Substitutions in an antibody Fv against VC_2546

An isoleucine on a helix of the putative gamma-glutamylcyclotransferase VC_2546 stood out in this site, with loops from both antibody chains gathered around it. Every structure and effect described here was computed, and none was measured.

Target: MQHLVFVYGTLRHGESNHTYLQHSQLLGQFETKPEYALYDLGAYPGLVEGHQSVHGEVYLVDEHTLAQLDILEDVPVEYRRDTIETPFGTAWIYIYQETHRLHSLIDSGDWCQRV

Starting Fv: VH: QVQLVQSGAEVKKPGSSVKVSCKASGGTISYSAISWVRQAPGQGLEWMGWIVRYSGVTNYAQKFQGRVIITADESSNTAYMELNSLKSEDTAVYYCAKIGGERDEDEDGRRTFYIDIWGQGTMVTVSS VL: DIVLTQTPLSLPVSLGDQASISCRSSQSLLESDGNTHLHWYLQKPGQSPKLLIYKVSNRASGVPDRFSGSGSGTDFTLKISRVEAEDLGVYFCSQITISLIITFGAGTKLELK

A model of the two together, with the target as the first chain:
């Protein structure tokens, strides 16, 4: 069974956790509607509901890859999976749940432009 | 703190099946995956497989493919390992184990995986 | 598949001795991130294994500083600077891939002469 996943942080191409997706097909880049807020947690981002458009990438992944992402994201404790509509179809998105850690907004809405 | 409490010892005949339970206690489920590892008397540790609790996705070591079934029940915080077509060489202590690890901020948001919590073990003896 | 080979399989010691245990991998454990995901567990008699060292050289919580890990690539070593009675048991090296495939060494039994 295959899934679509929208990634916005360390899983993106060129980022530290991208190796989880090295055998997955990139379908394209996508900027969300202004319905989110992207925060800098230091080494990785957290995304919640808000008023920003967030930059990311959509990958086609198999069930084993999705399971590995869930473990990386410590689902359902640190993150939860939700859905987002993309031009490529309905995709999974990881929503951050430890909201007490959210202090530094990434103004650009783009983890790769966080400075 | 999460603890893994396993079902009691079992004595089985060759050709039968065993199902070992592993209940997480001490709070809300706080981990994504459970692994099963066995140890024959006087021997080392042998990985059998894992389950991701959220999705129910499993991965089995090649040696056990076709004989092992790992399941999870979210409502009871319990994972199960069933081993079928038992042989005398399946006599072992069976452990459930939590795969864990902290997400290290100095590691660019990567996670180091290791087994951080082991169940107490369940002795399964297969004898005629 | 990764194979971990431990030597020696049995290590007789006197209390107060220095001990050294080797773990050799059939292929490099260095990941593209520059880290090496090799871990050590101690199984004391009659107990479940417990994490001792993670990522080659990091001591788990509560592990005394007489334990040290080192190595890179394919060759790894666990050292105990001064063996105490509570250190007796079986030591396993282990690795976990990002796909969560787990490999263990055969174990090294640290026991009194």
């Amino acid at each position: 069974m295959q899934h679509l996943v929208f990634v916005y942080g360390t899983l993106r191409h060129g980022e530290s956790n991208h190796t989880y997706l090295q055998h997955s097909q990139l379908l394209g880049q996508f900027e969300t509607k202004p319905e989110y807020a992207l925060y800098d947690l230091g080494a990785y981002p957290g995304l919640v509901e808000g008023h920003q458009s967030v930059h990311g990438e959509v990958y086609l992944v198999d069930e084993h890859t999705l399971a590995q992402l869930d473990i990386l994201e410590d689902v359902p404790v640190e993150y939860r999976r939700d859905t987002i509509e993309t031009p490529f179809g309905t995709a999974w998105i990881y929503i951050y749940q430890e909201t007490h850690r959210l202090h530094s907004l990434i103004d650009s809405g783009d983890w790769c432009q966080r400075v | 703190q999460v603890q893994l409490v396993q079902s009691g010892a079992e004595v089985k005949k060759p050709g039968s099946s065993v199902k070992v339970s592993c209940k997480a206690s001490g709070g809300t489920i706080s981990y994504s995956a459970i692994s099963w590892v066995r140890q024959a008397p006087g021997q080392g540790l042998e990985w059998m497989g894992w389950i991701v609790r959220y999705s129910g996705v499993t991965n089995y070591a090649q040696k056990f493919q076709g004989r092992v079934i790992i399941t999870a029940d979210e409502s009871s915080n319990t994972a199960y390992m069933e081993l079928n077509s038992l042989k005398s060489e399946d006599t072992a202590v069976y452990y459930c184990a939590k795969i864990g690890g902290e997400r290290d901020e100095d590691e660019d948001g990567r996670r180091t995986f290791y087994i951080d919590i082991w169940g107490q073990g369940t002795m399964v003896t297969v004898s005629s | 598949d990764i194979v971990l080979t431990q030597t020696p399989l049995s290590l007789p010691v006197s209390l107060g001795d220095q001990a050294s245990i080797s773990c050799r991998s059939s292929q490099s454990l260095l990941e593209s991130d520059g880290n090496t995901h090799l871990h050590w567990y101690l199984q004391k008699p009659g107990q479940s294994p417990k994490l001792l060292i993670y990522k080659v050289s990091n001591r788990a919580s509560g592990v005394p500083d007489r334990f040290s890990g080192s190595g890179s690539g394919t060759d790894f070593t666990l050292k105990i600077s001064r063996v105490e009675a509570e250190d007796l048991g079986v030591y396993f090296c282990s690795q976990i891939t990002i796909s969560l495939i787990i490999t263990f060494g055969a174990g090294t039994k640290l026991e009194l002469k």

Numbering ran sequentially along each chain, without an antibody scheme. Antibody residues are marked heavy or light, and the parent was the best design at the time.

The first variant carried heavy R111M. In CDR-H3, the arginine had formed a salt bridge with target E78 and lain against target L72, hydrogen bonding to its backbone. The substitution was predicted to weaken binding greatly. No reliable pose emerged, probably because methionine could supply neither the charge nor the hydrogen bond.

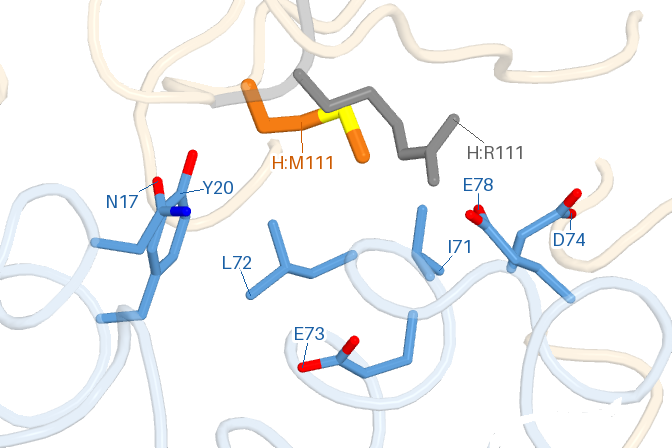
Heavy R111M, with the old side chain gray, the new one orange, and target residues including L72 and E78 blue. Throughout, dashed lines are the polar contacts of just the one model drawn; a bond that most other predictions lack is treated as absent in the text.

Heavy R110W replaced the neighboring arginine, which had touched target S16 and hydrogen bonded to its backbone. Afterward, the predicted affinity was about the same. Tryptophan lay against target S16 and N17 while contacts shifted elsewhere, and its packing may have offset the lost bond.

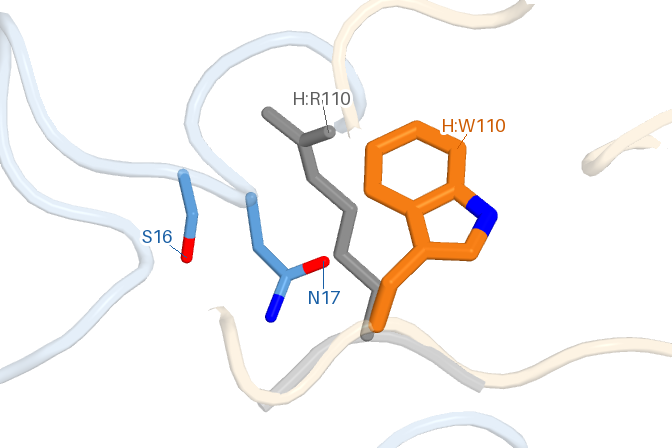
Heavy R110W beside target S16 and N17.

Heavy S30W enlarged a CDR-H1 serine that had grazed target D74 and V77. Placed in the parent, it left modelled binding roughly where it was. The ring found no lasting partner, suggesting a position at the edge of the interface.

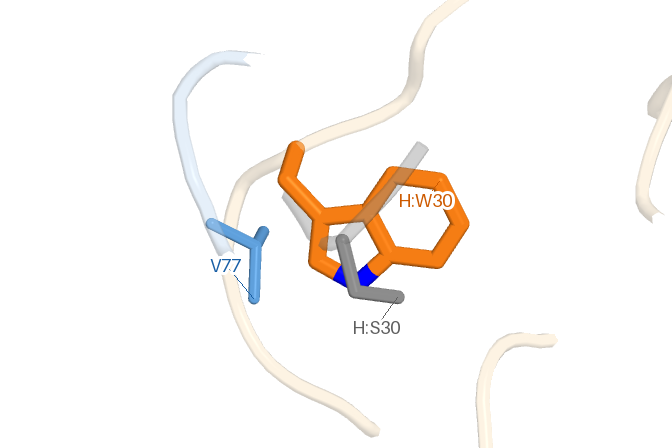
Heavy S30W near target V77.

Heavy S32Q, R111P and F113D came together. The serine and phenylalanine had rested on target I71, while the arginine had held target L72 and E78. The combination weakened predicted binding severely, and the complex could not be placed with confidence. Losing the arginine might have sufficed, though proline could also have distorted the loop, and aspartate is a poor partner for isoleucine.

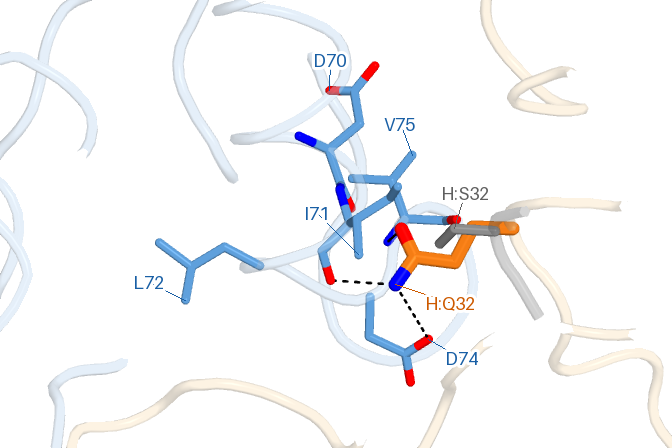
Heavy S32Q with target D70, I71 and their neighbors.

Heavy Y54F, E105W and R110K changed a tyrosine on target V75 and R81, a glutamate on target A43, and the arginine on target S16. After these substitutions, computed affinity was lower. Phenylalanine kept only target V75, tryptophan met target Y44 and L72, and lysine touched target S16 without the hydrogen bond. Heavy R103 also lost its packing on target L72, perhaps crowded by the tryptophan, but the individual effects were not separated.

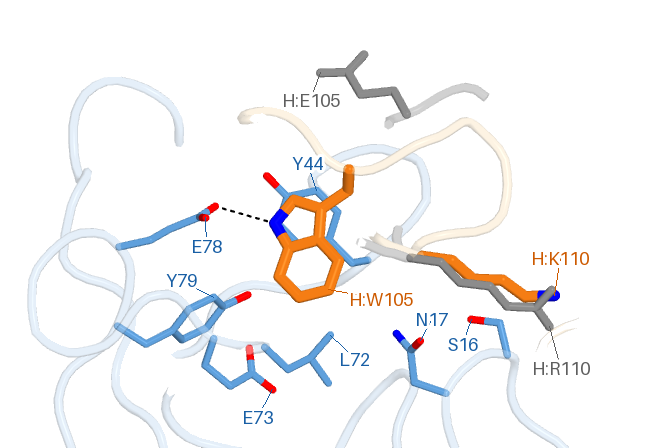
Heavy E105W and R110K near target S16, Y44 and L72, with the old binder laid onto the new pose.

The next variant combined heavy W50N, R103F and D108F. The tryptophan had brushed target H64, and the aspartate's backbone had bonded to target S16. The arginine had hydrogen bonded to target T10, packed against target Y44 and L72, and paired with target E73. In the parent, the set shifted predicted binding unfavorably. Heavy N50 made no lasting contact, and heavy F108 kept the backbone bond. Heavy F103 packed without the polar links, while heavy R111 lost its salt bridge. Lost charge pairing was a plausible cause, though no substitution was isolated.

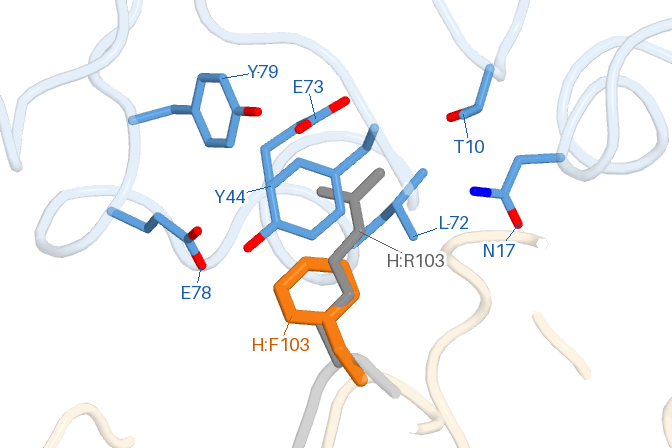
Heavy R103F among target T10, Y44, L72, E73 and E78.

Heavy R110G removed the side chain that had bonded to target S16. It had little effect on predicted binding. Glycine only skimmed target N17, and heavy E105 moved from target A43 to Y44. With both tryptophan and glycine tolerated, this arginine appeared dispensable.

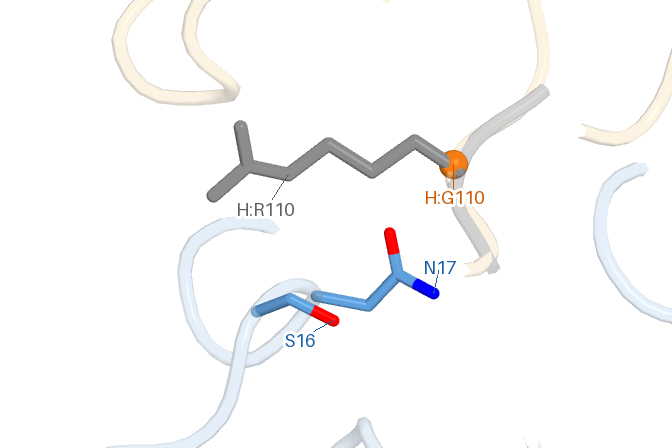
Heavy R110G beside target S16 and N17.

Heavy R103I replaced the arginine that had reached target T10, Y44, L72 and E73. The expected affinity was then lower. Isoleucine retained only target Y44, presumably because a short, branched hydrocarbon lacked the reach and charge for the rest.

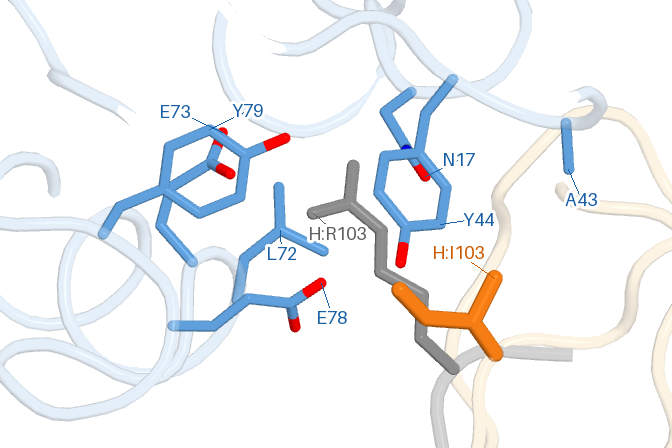
Heavy R103I with target Y44, L72 and E73.

Heavy D108S altered the CDR-H3 residue whose backbone had bonded to target S16. It shifted modelled binding favorably, and this variant became the parent. Serine kept that bond and no new contact appeared, so the contacts did not explain the gain. Shedding negative charge near an acidic site may have helped.

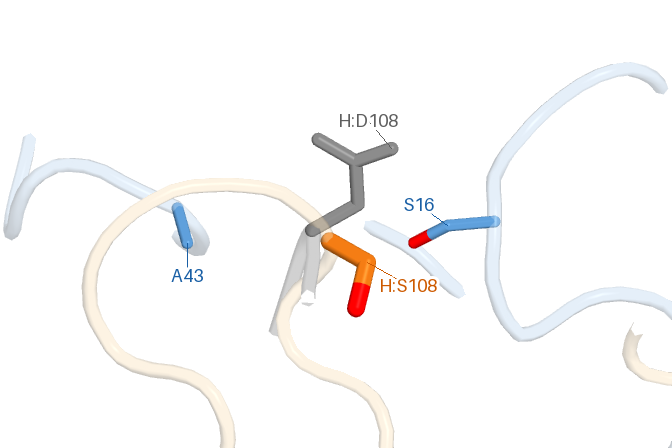
Heavy D108S near target S16 and A43.

Heavy Y54G removed a CDR-H2 ring that had leaned on target V75. It made no appreciable difference to predicted binding. Glycine had no persistent contact, so the ring's packing seemed to contribute little in this parent.

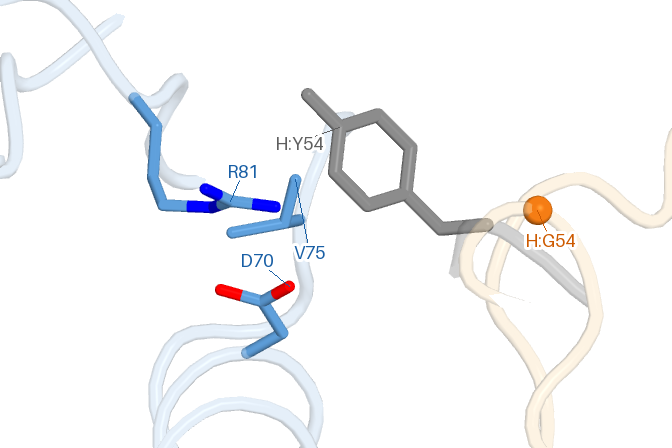
Heavy Y54G with target D70, V75 and R81.

Heavy R103M replaced an arginine that, in this parent, had packed against target Y44 and L72, bonded to the latter's backbone and paired with target E73. After the substitution, predicted affinity was much lower. Methionine kept only target Y44, and heavy E105 lost a salt bridge to target R101. A flexible chain without the charged tip was apparently insufficient.

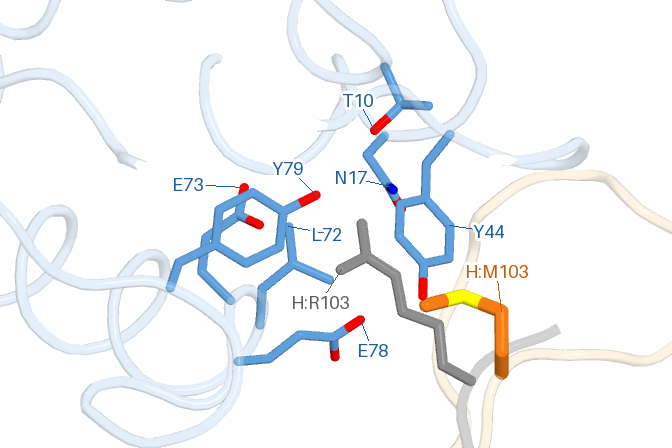
Heavy R103M among target Y44, L72 and E73.

Heavy R53A, heavy S55D and light S99D were made together. The arginine had lacked a stable contact, while the heavy and light serines had grazed target A67 and Q68, respectively. The trio moved computed binding in a favorable direction and was carried into the new parent. Heavy D55 packed against target A67 and formed a salt bridge with target R81, despite the like charge of target D70 nearby. Heavy A53 and light D99 added no contacts, but light I98 gained one with target T19. The salt bridge was a likely contributor, although credit could not be divided.

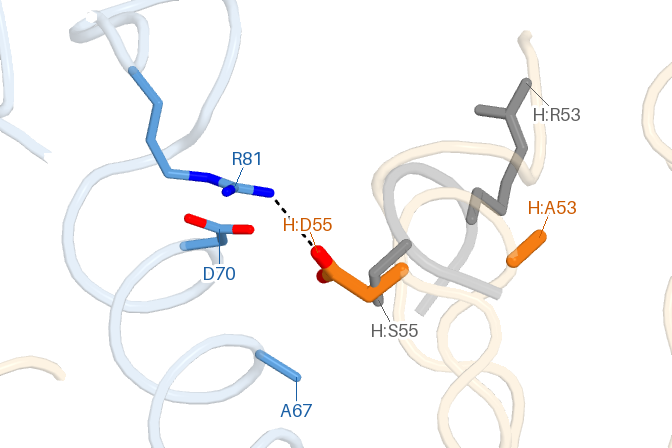
Heavy S55D and R53A with target A67, D70 and R81.

Heavy R103E reversed the charge of the residue that had held target Y44, L72 and E73. It was predicted to weaken binding sharply. No dependable pose remained, consistent with repulsion from target E73 and nearby E78.

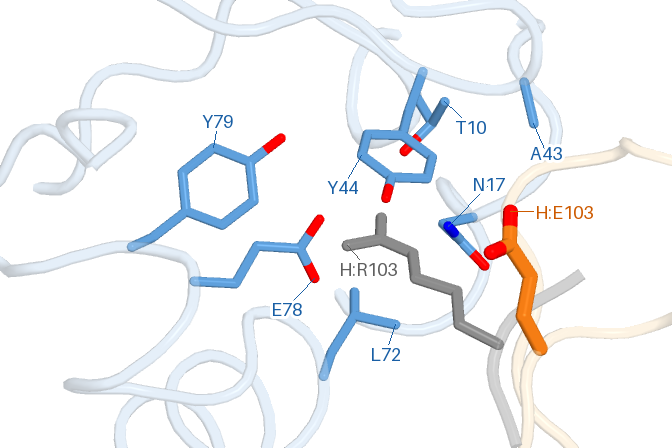
Heavy R103E with target Y44, L72 and E78.

Heavy V57T changed a CDR-H2 valine seated against target E63, H64 and A67. The modelled affinity afterward was far lower. Threonine kept only target A67, heavy Y54 left target V75, and heavy D55 lost both its packing and its salt bridge. Trading a methyl for a hydroxyl probably disturbed a nonpolar contact that had positioned the whole loop.

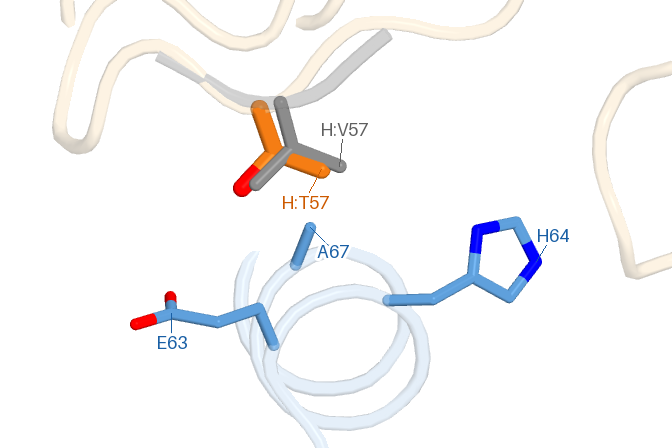
Heavy V57T against target E63, H64 and A67.

Heavy D106T replaced a CDR-H3 aspartate in glancing contact with target A43. Added to the parent, it shifted predicted binding favorably and was kept. Threonine touched that alanine just as lightly, so the contacts offered no explanation. Reduced negative charge or a changed loop preference might have been responsible.

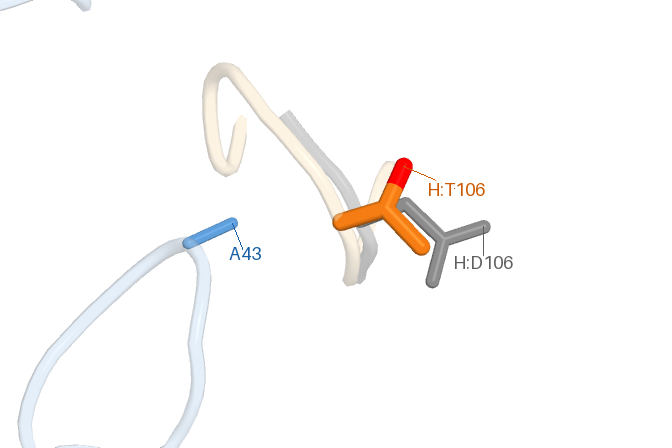
Heavy D106T near target A43.

Heavy R111L replaced the arginine engaging target L72 and E78. It greatly weakened computed binding, and no trustworthy pose was found. As with methionine, hydrophobic bulk seemed unable to stand in for the salt bridge and the hydrogen bond to the target's backbone.

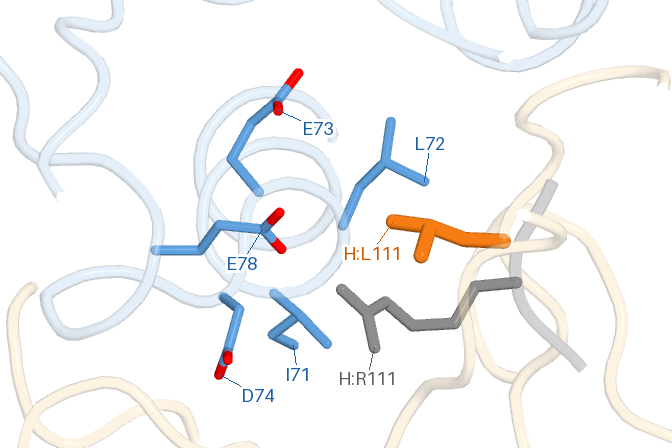
Heavy R111L with target L72, E73 and E78.

The best design carried heavy R53A, S55D, D106T and D108S with light S99D, and was predicted to bind far better than the start.

Final Fv: VH: QVQLVQSGAEVKKPGSSVKVSCKASGGTISYSAISWVRQAPGQGLEWMGWIVAYDGVTNYAQKFQGRVIITADESSNTAYMELNSLKSEDTAVYYCAKIGGERDETESGRRTFYIDIWGQGTMVTVSS VL: DIVLTQTPLSLPVSLGDQASISCRSSQSLLESDGNTHLHWYLQKPGQSPKLLIYKVSNRASGVPDRFSGSGSGTDFTLKISRVEAEDLGVYFCSQITIDLIITFGAGTKLELK

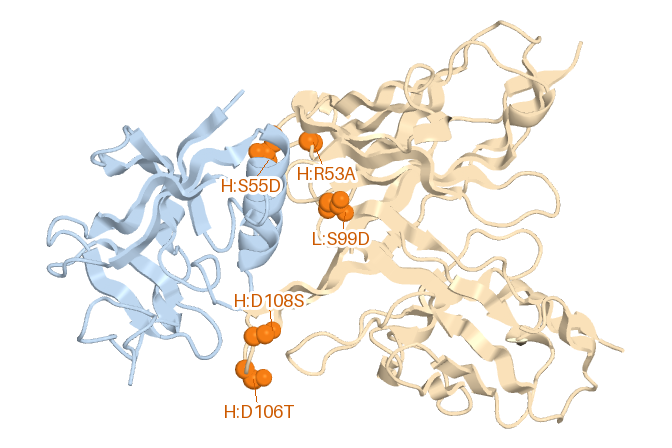
The final complex, with the target pale blue, the binder pale orange, and side chains that differ from the start as orange spheres.

Above all, the predictions favored arginines at heavy 103 and 111, paired with target E73 and E78 and packed around target L72. They also favored nonpolar valine at heavy 57, against target E63, H64 and A67. Aspartate at heavy 55, facing target R81, belonged to a favorable combination, and small neutral polar residues were preferred to aspartate at heavy 106 and 108. Heavy V52 and F113 gave target I71 hydrophobic cover, though neither was tested alone, while heavy 30, 54 and 110 tolerated the single substitutions tried. The changes to avoid, by these predictions, were removing either key arginine's charge, placing an acid at heavy 103, and introducing even a similarly sized polar side chain at heavy 57.